Antibody variants against 5-hydroxyisourate hydrolase

The binder, an antibody Fv, covered a largely nonpolar stretch of strand on 5-hydroxyisourate hydrolase from Candidatus Kentron sp. LFY, along with neighbouring loops and charged residues. Nothing here was measured: every structure and outcome is a prediction.

Target sequence: MMNISVHILDMADGRGATEVPIRLEREISPGQSIVVFVGITLPDGRRMDLLPKKAPMGIYRMIIDSGAYFARRDIVARFPRILITFRADQDVNYHLPVYIGPHAFQTYRGS

Starting design: VH: QVQLKESGPGLVAPSQSLSITCTVSGFSLTEYQVNWVRQPPGKGLEWLGMIYQSGYASYNSALKSRLSISKDNSKSQVFLKMNSLHTDDTARYYCARRDGQDLEYWGQGTTLTVSS VL: DIQMTQSPASLSASVGETVTITCRASGNIGLLLAWYQQKQGKSPQLLVYYVDYLADGVPSRFSGSGSGTQYSLKINSLQPEDFGSYYCQHVSYDSMTFGGGTKLEIK

Predicted starting complex, target first:
């Protein structure tokens, strides 16, 4: 079954970024999207199975509240929110690894 | 089997503090969030707050100044504390486990009466 | 904060009838809506999640629908065990909000 997972890592120590607020949206038409997941990362920086069974394929957008994470650490992040749009068009799990820092972030295709 | 059970003082005077304990079994507090919900007699459900796996807590904004949620993972207990009680705080208090985006497992609730 | 307006507040119906309960959100909540059933003297029980997914053991006569800000719970062919109170619920990052409830009574 197609699904989505995320792993957010803190650039400073390479450990999971815990309790990072995340939102997942699916694009339903140009300029319109629908919220399909809201939550926070677990202590290891992960969140698995963001979609219910039989979720439609399409274009998804992950919204990561990096600002809230760093604010709890008394750091003002240059990137208060990170938005990653990606295509989920195959019957596989799409794993998104994301490194976050106050002045940079990186992502790549994990699977 | 997943179970949650609330225990509290039953009767408390106005202006005093409330402490209710949620004892859980069949799961670990390091794996799941726990939420607090209350229901005044004959009224609807009101979400009070939640505690995350890490021990971070969030609260209903209208009640935030009076609420504190904490836990002891080794004892499988979640604690709700509410200060400056009013008669309007009379309600049945529930704890519930969050599964995904919703509350699948609920305790039986415990009744708090606030009266002088 | 998102507010949930549930209607009607009470509803009388006979066994075998079909009823619809509605919930309106003050802003777009997408698929993040659940329905709970509470029988008198009991704890709430999850009925529907993700707008239209039935919780385990919930009969197919229950169905949810909606999008954006307007959502409905439909109960086809009411049974005696369906009478009680119903609540919609929205979840956000760090909060949950319940609707005001609908008391469904036997006519």
């Amino acid at each position: 079954m197609m699904n989505i997972s995320v792993h957010i890592l803190d650039m400073a120590d390479g450990r999971g970024a815990t309790e990072v607020p995340i939102r997942l949206e699916r694009e339903i038409s140009p300029g319109q999207s629908i919220v399909v997941f809201v939550g926070i990362t677990l202590p290891d920086g992960r969140r698995m199975d963001l979609l219910p069974k039989k979720a439609p394929m399409g274009i998804y957008r992950m919204i990561i509240d990096s600002g809230a994470y760093f604010a709890r650490r008394d750091i003002v992040a240059r990137f208060p929110r990170i938005l990653i749009t990606f295509r989920a068009d195959q019957d596989v799990n799409y794993h998104l690894p994301v490194y976050i820092g106050p002045h940079a972030f990186q992502t790549y295709r994990g699977s | 089997q997943v179970q949650l059970k609330e225990s509290g003082p039953g009767l408390v005077a106005p202006s005093q503090s409330l402490s209710i304990t949620c004892t859980v079994s069949g799961f670990s507090l390091t794996e799941y969030q726990v939420n607090w919900v209350r229901q005044p007699p004959g009224k609807g459900l009101e979400w009070l707050g939640m505690i995350y796996q890490s021990g971070y807590a969030s609260y209903n904004s209208a009640l935030k100044s009076r609420l504190s949620i904490s836990k002891d993972n080794s004892k499988s207990q979640v604690f709700l504390k509410m200060n400056s009680l009013h008669t309007d705080d009379t309600a049945r208090y529930y704890c519930a486990r969050r599964d995904g985006q919703d509350l699948e497992y609920w305790g039986q609730g415990t009744t708090l009466t606030v009266s002088s | 904060d998102i507010q949930m307006t549930q209607s009607p507040a009470s509803l009388s119906a006979s066994v075998g009838e079909t009823v619809t309960i509605t919930c309106r959100a003050s802003g777009n909540i997408g698929l993040l809506l659940a329905w709970y059933q509470q029988k008198q003297g009991k704890s709430p029980q999850l009925l529907v999640y993700y707008v239209d997914y039935l919780a385990d053991g919930v009969p197919s006569r229950f169905s949810g629908s909606g999008s954006g800000t307007q959502y409905s719970l439909k109960i086809n062919s009411l049974q005696p065990e369906d009478f009680g109170s119903y609540y919609c619920q929205h979840v956000s990052y760090d909060s949950m909000t319940f609707g005001g409830g609908t008391k469904l009574e036997i006519k």

Numbering is sequential along each chain. Binder residues are labelled heavy or light, and all others belong to the target. At the start, the light chain lay along Ile34 to Val38 and against Pro52, heavy CDR-H3 hydrogen-bonded to the Val38 backbone, and heavy CDR-H2 reached Glu19, Ile40 and Pro43. Each variant was compared with the parent sequence, meaning the best design up to that point.

Light Tyr50→Val ranked far lower and was dropped. In CDR-L2, the tyrosine had hydrogen-bonded to the Val36 backbone and rested against Pro52. With valine, the model could not place the binder reliably. A short, branched side chain probably could not span the gap between that strand and loop.

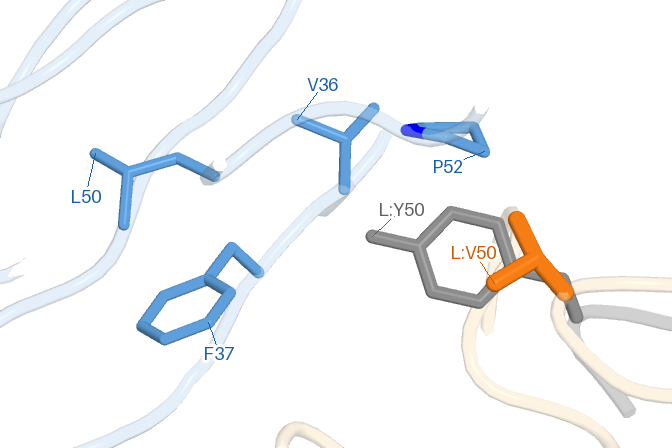
Light Tyr50→Val near target Val36, Phe37, Leu50 and Pro52, with the old side chain gray, the new one orange and target residues blue. Each close-up shows one of several predicted models, with close polar atoms joined by dashes; only those that persist from model to model count as bonds in the text.

Heavy Tyr56→Trp + light Ser92→Thr left the ranking about level, so the parent sequence stayed. Heavy Tyr56 in CDR-H2 had leaned on Glu19, whereas tryptophan found no consistent partner. Light position 92 only grazed Val38 with either residue. Aromatic contact with the glutamate seemed to be worth little.

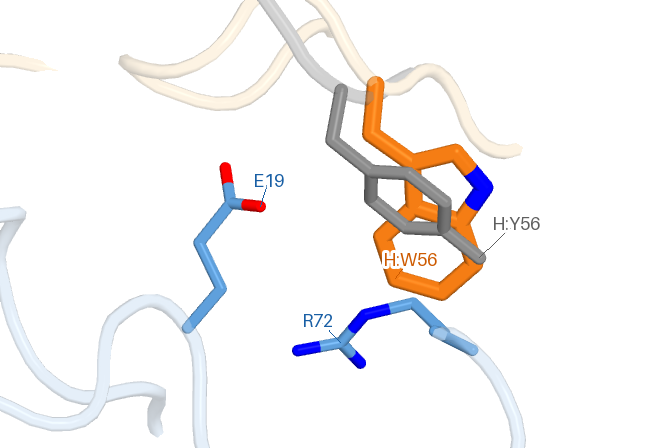
Heavy Tyr56→Trp with target Glu19 and Arg72.

Heavy Tyr52→Phe + light Tyr93→Val ranked higher and became the parent sequence. Heavy Phe52 kept the contact with Ile40, a nonpolar partner with no use for a hydroxyl. In CDR-L3, light Tyr93 had spread over Pro21, Ile22, Arg23 and Val38 and hydrogen-bonded to Arg23, while valine touched only Val38. The backbone of heavy Ser54 also gained a bond to Glu19. The broad tyrosine contact was thus dispensable, though neither replacement could be credited alone.

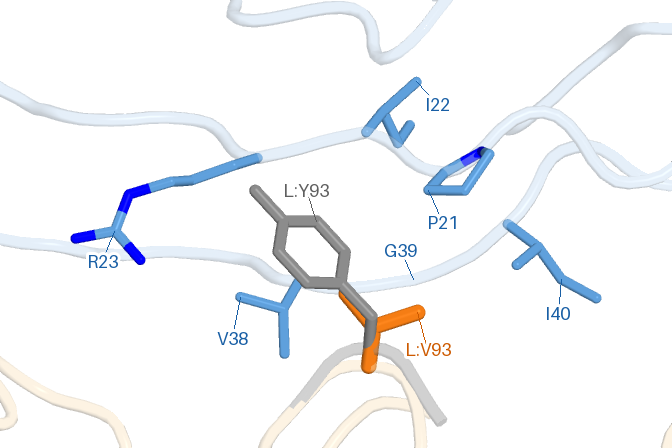
Light Tyr93→Val with target Pro21, Ile22, Arg23 and Val38 to Ile40.

Heavy Tyr56→Ser + heavy Gly100→Arg was more likely to bind, by the model, and was carried forward. Heavy Tyr56 no longer had a consistent contact in the parent sequence, but serine hydrogen-bonded to Glu19, while the backbone bond from heavy Ser54 disappeared. In CDR-H3, glycine had brushed Arg47, and arginine brushed Met48 and Asp49. A small hydroxyl donor suits a carboxylate, but the arginine may also have contributed.

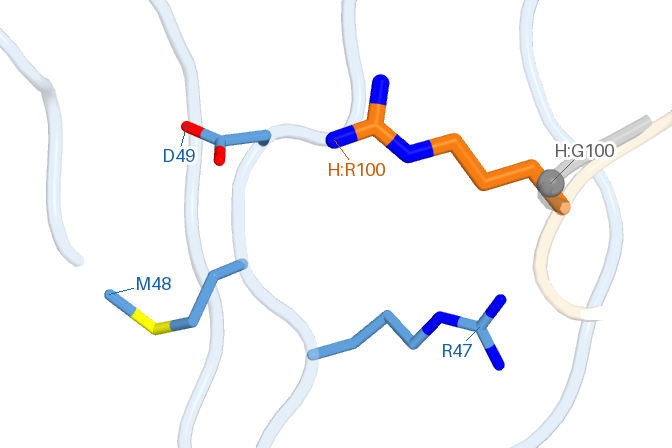
Heavy Gly100→Arg with target Arg47, Met48 and Asp49.

Light Val93→Ala ranked lower and was set aside. Valine had sat against Val38, whereas alanine met Gly39. Heavy Arg100 gained contact with Asp49 without making up the difference. The position appeared to need enough nonpolar bulk to cover Val38.

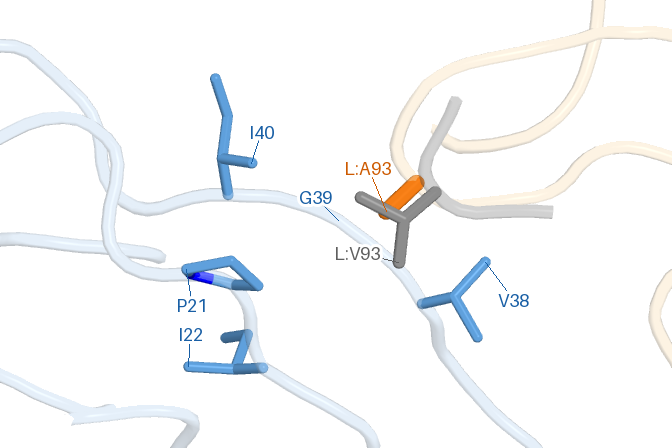
Light Val93→Ala with target Pro21, Ile22 and Val38 to Ile40.

With heavy Gln53→Lys + light Ser92→Pro, the design was far less likely to bind, by the model, and both were discarded. Heavy Gln53 had only skimmed Ile40 and Leu42. Lysine formed a salt bridge with Asp49 in a shifted pose, while light position 92 still grazed Val38. Heavy Asp99 paired with Lys53 of the target, but heavy Phe52 moved from Ile40 to Leu42, and heavy Ser54 and Ser56 lost Glu19. The new charge pairs apparently did not compensate. Either the lysine or proline's constraint on CDR-L3 could have caused the shift.

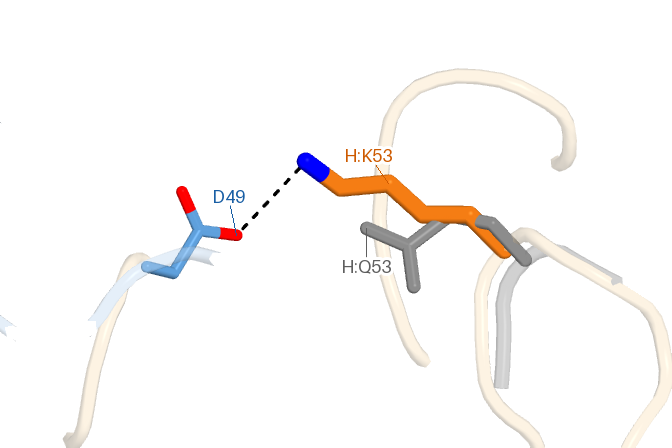
Heavy Gln53→Lys with target Asp49, the old binder laid onto the new pose.

Light Gly30→Ser + light Leu32→Phe ranked far lower and was not kept. In CDR-L1, the glycine had lain just within reach of Ile34 and Val35, and the leucine had fitted against Val35 and Val38. The variant had no dependable placement. Phenylalanine may have crowded the strand, or the loop may have needed glycine's flexibility.

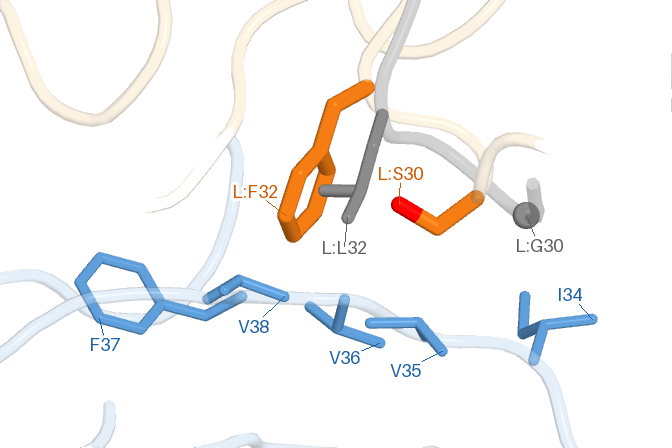
Light Leu32→Phe and light Gly30→Ser with target Ile34 to Val38.

Heavy Thr30→Ile + light Leu31→Ser + light Tyr50→Leu made little difference to the ranking, and the parent sequence stood. Heavy position 30 stayed at the fringe of Pro43. Light Leu31 had touched Ile34 and Val36 and bonded backbone to backbone with Val35; serine touched Val35 and still bonded to its backbone. Light Leu50 kept the tyrosine's Pro52 contact and reached Val36. Elsewhere, heavy Arg100 gained Val36 and Phe37, while light Val93 lost Val38. Leucine's acceptance at light 50, at least in this company, suggested that reach mattered more than the ring or hydroxyl.

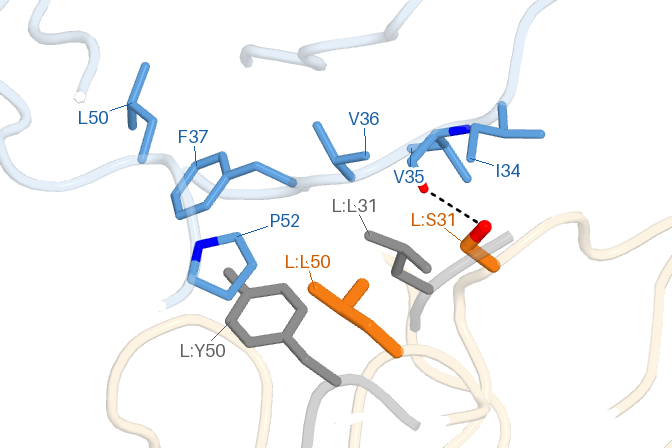
Light Leu31→Ser and light Tyr50→Leu with target Ile34 to Phe37, Leu50 and Pro52.

Heavy Ser54→Gly ranked higher and entered the parent sequence. The serine's hydrogen bond to Glu19 gave way to backbone bonds from heavy Gly54, Gly55 and Ser56, and heavy Gln53 settled against Pro43. Glycine probably let CDR-H2 turn its backbone amides toward the carboxylate, so removing a side chain improved the modelled fit.

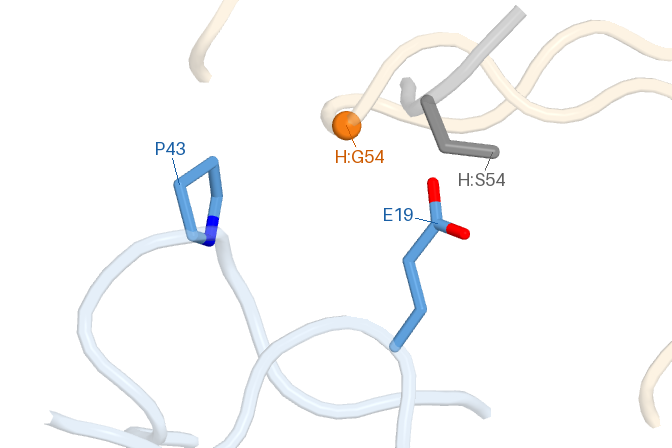
Heavy Ser54→Gly with target Glu19 and Pro43.

Heavy Gln101→Asn ranked about the same and was not adopted. The shorter amide in CDR-H3 preserved both the Phe37 contact and the hydrogen bond to the Val38 backbone. Small gains nearby, including heavy Arg100 against Phe37 and light Tyr50 against Val36, brought no clear benefit.

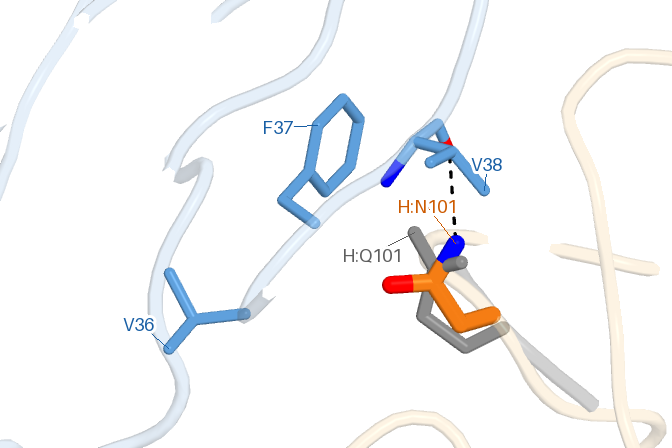
Heavy Gln101→Asn with target Val36, Phe37 and Val38.

Heavy Gln101→Asn + light Leu31→Ala was more likely to bind, by the model, and both were retained. Asparagine again did the glutamine's job. Light Ala31 gave up Ile34 but kept Val36 and the backbone bond to Val35. Heavy Arg100 gained Phe37 and Leu51, and light Tyr50 gained Val36, although heavy Gly54 and Gly55 lost their Glu19 bonds. Since asparagine alone had been neutral, the gain pointed to alanine, alone or together with it. Less bulk may have eased the fit along the strand, though serine had brought no gain in its own combination.

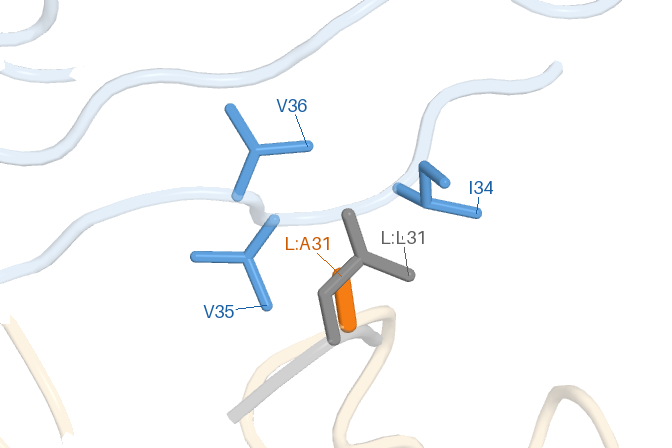
Light Leu31→Ala with target Ile34, Val35 and Val36.

Light Ile29→Met + light Tyr53→Trp ranked lower and went no further. Light Ile29 had grazed Val35, and methionine made no lasting contact. Light Tyr53 had rested on Pro52 and hydrogen-bonded to the Lys54 backbone; tryptophan covered Pro52, Lys54 and Ala55 but lost the bond. That loss, or a disturbance of CDR-L1 by methionine, may have outweighed the wider coverage.

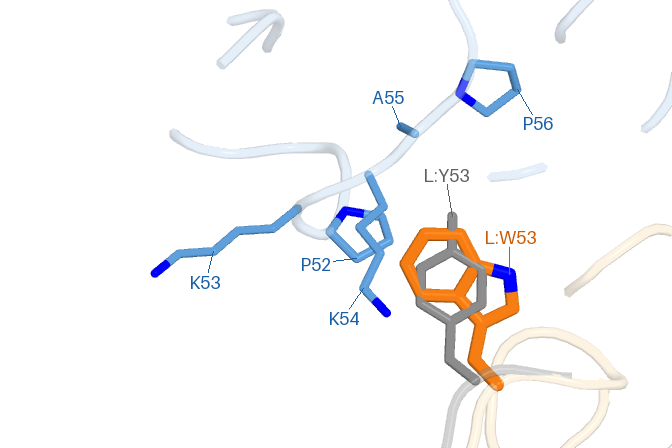
Light Tyr53→Trp with target Pro52 to Pro56.

Light Ser92→Leu was less likely to bind, by the model, so serine remained. Both residues made only marginal contact with Val38, leaving the decline unexplained by contacts. Leucine may have fitted poorly within CDR-L3 itself.

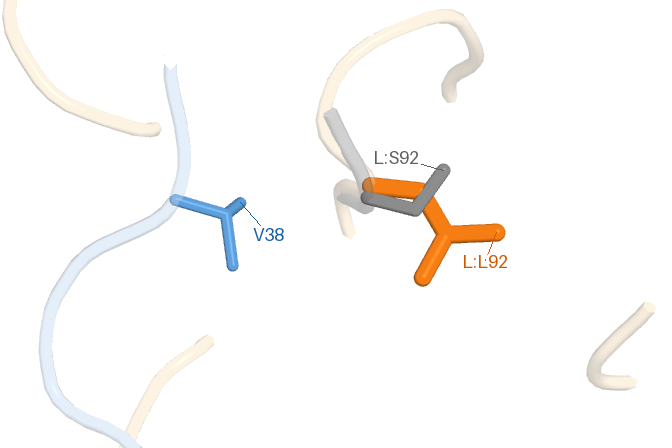
Light Ser92→Leu with target Val38.

Heavy Gln53→Phe + light Tyr53→Asp ranked below the parent sequence and was dropped. Heavy Gln53 had touched Leu42, whereas phenylalanine spread from Ile40 to Pro43, and heavy Gly54 regained Glu19. Light Asp53, however, lost the Lys54 backbone bond and scarcely reached Pro52. Losing the tyrosine was a plausible cause, but the phenylalanine's effect could not be separated.

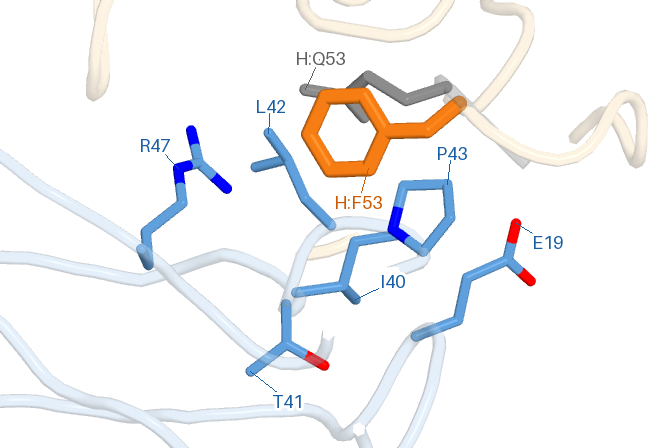
Heavy Gln53→Phe with target Glu19, Ile40 to Pro43 and Arg47.

Heavy Gln33→Glu + heavy Gln53→Gly + light Val91→Thr ranked higher and became the parent sequence. In CDR-H1, heavy Gln33 had lacked a regular partner, whereas glutamate formed a salt bridge with Arg47. Heavy Gly53 gave up Leu42 and just brushed Pro43, and heavy Gly55 recovered its backbone bond to Glu19. Light position 91 remained marginal to Val38. Arg47 also came close to heavy Arg98, a repulsion the glutamate may have softened. The salt bridge and a freer CDR-H2 were both plausible contributors, but neither was isolated.

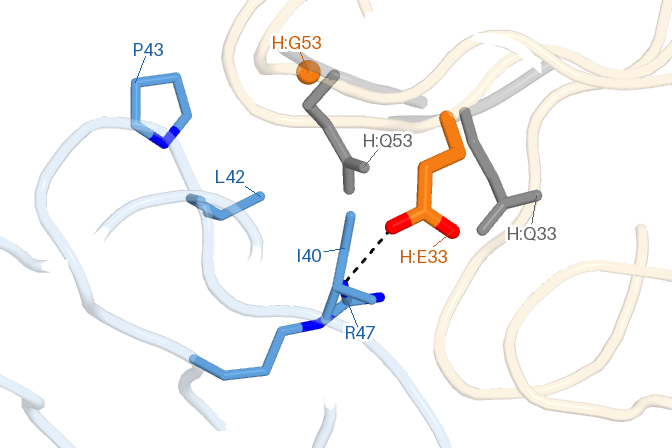
Heavy Gln53→Gly and heavy Gln33→Glu with target Ile40, Leu42, Pro43 and Arg47.

That variant was the best overall, ranking far above the start with a confidently predicted interface.

Final design: VH: QVQLKESGPGLVAPSQSLSITCTVSGFSLTEYEVNWVRQPPGKGLEWLGMIFGGGSASYNSALKSRLSISKDNSKSQVFLKMNSLHTDDTARYYCARRDRNDLEYWGQGTTLTVSS VL: DIQMTQSPASLSASVGETVTITCRASGNIGALLAWYQQKQGKSPQLLVYYVDYLADGVPSRFSGSGSGTQYSLKINSLQPEDFGSYYCQHTSVDSMTFGGGTKLEIK

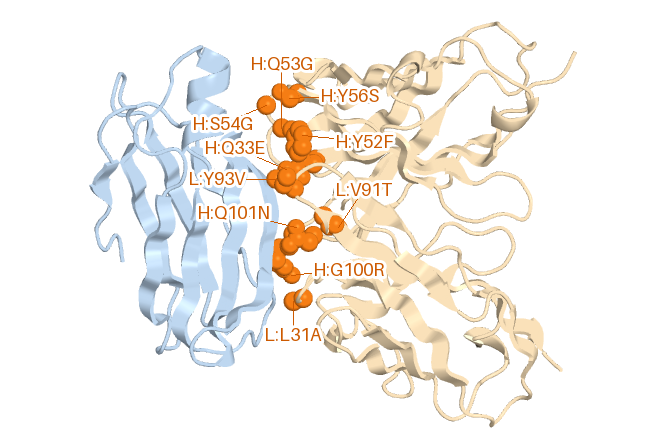
The final complex, with the target pale blue, the binder pale orange and side chains that differ from the start as orange spheres.

The predictions favored a close fit along the target's Val35 to Ile40 strand. Its backbone took hydrogen bonds from the main chain of a small light Ala31, from heavy Arg98 and from an amide at heavy 101. Its nonpolar side chains were covered by light Leu32, light Val93, heavy Phe52 and heavy Arg100. The Pro52 loop suited a long nonpolar or aromatic residue at light 50 and tyrosine at light 53. At the charged edge, the model preferred a glycine-rich CDR-H2 with heavy Ser56 around Glu19, and heavy Glu33 opposite Arg47.

The model disfavored valine at light 50, alanine at light 93 and leucine at light 92. Judging only from paired replacements, it also argued against enlarging light 30 and 32, replacing light Tyr53, or gaining salt bridges at the expense of Glu19 and Ile40.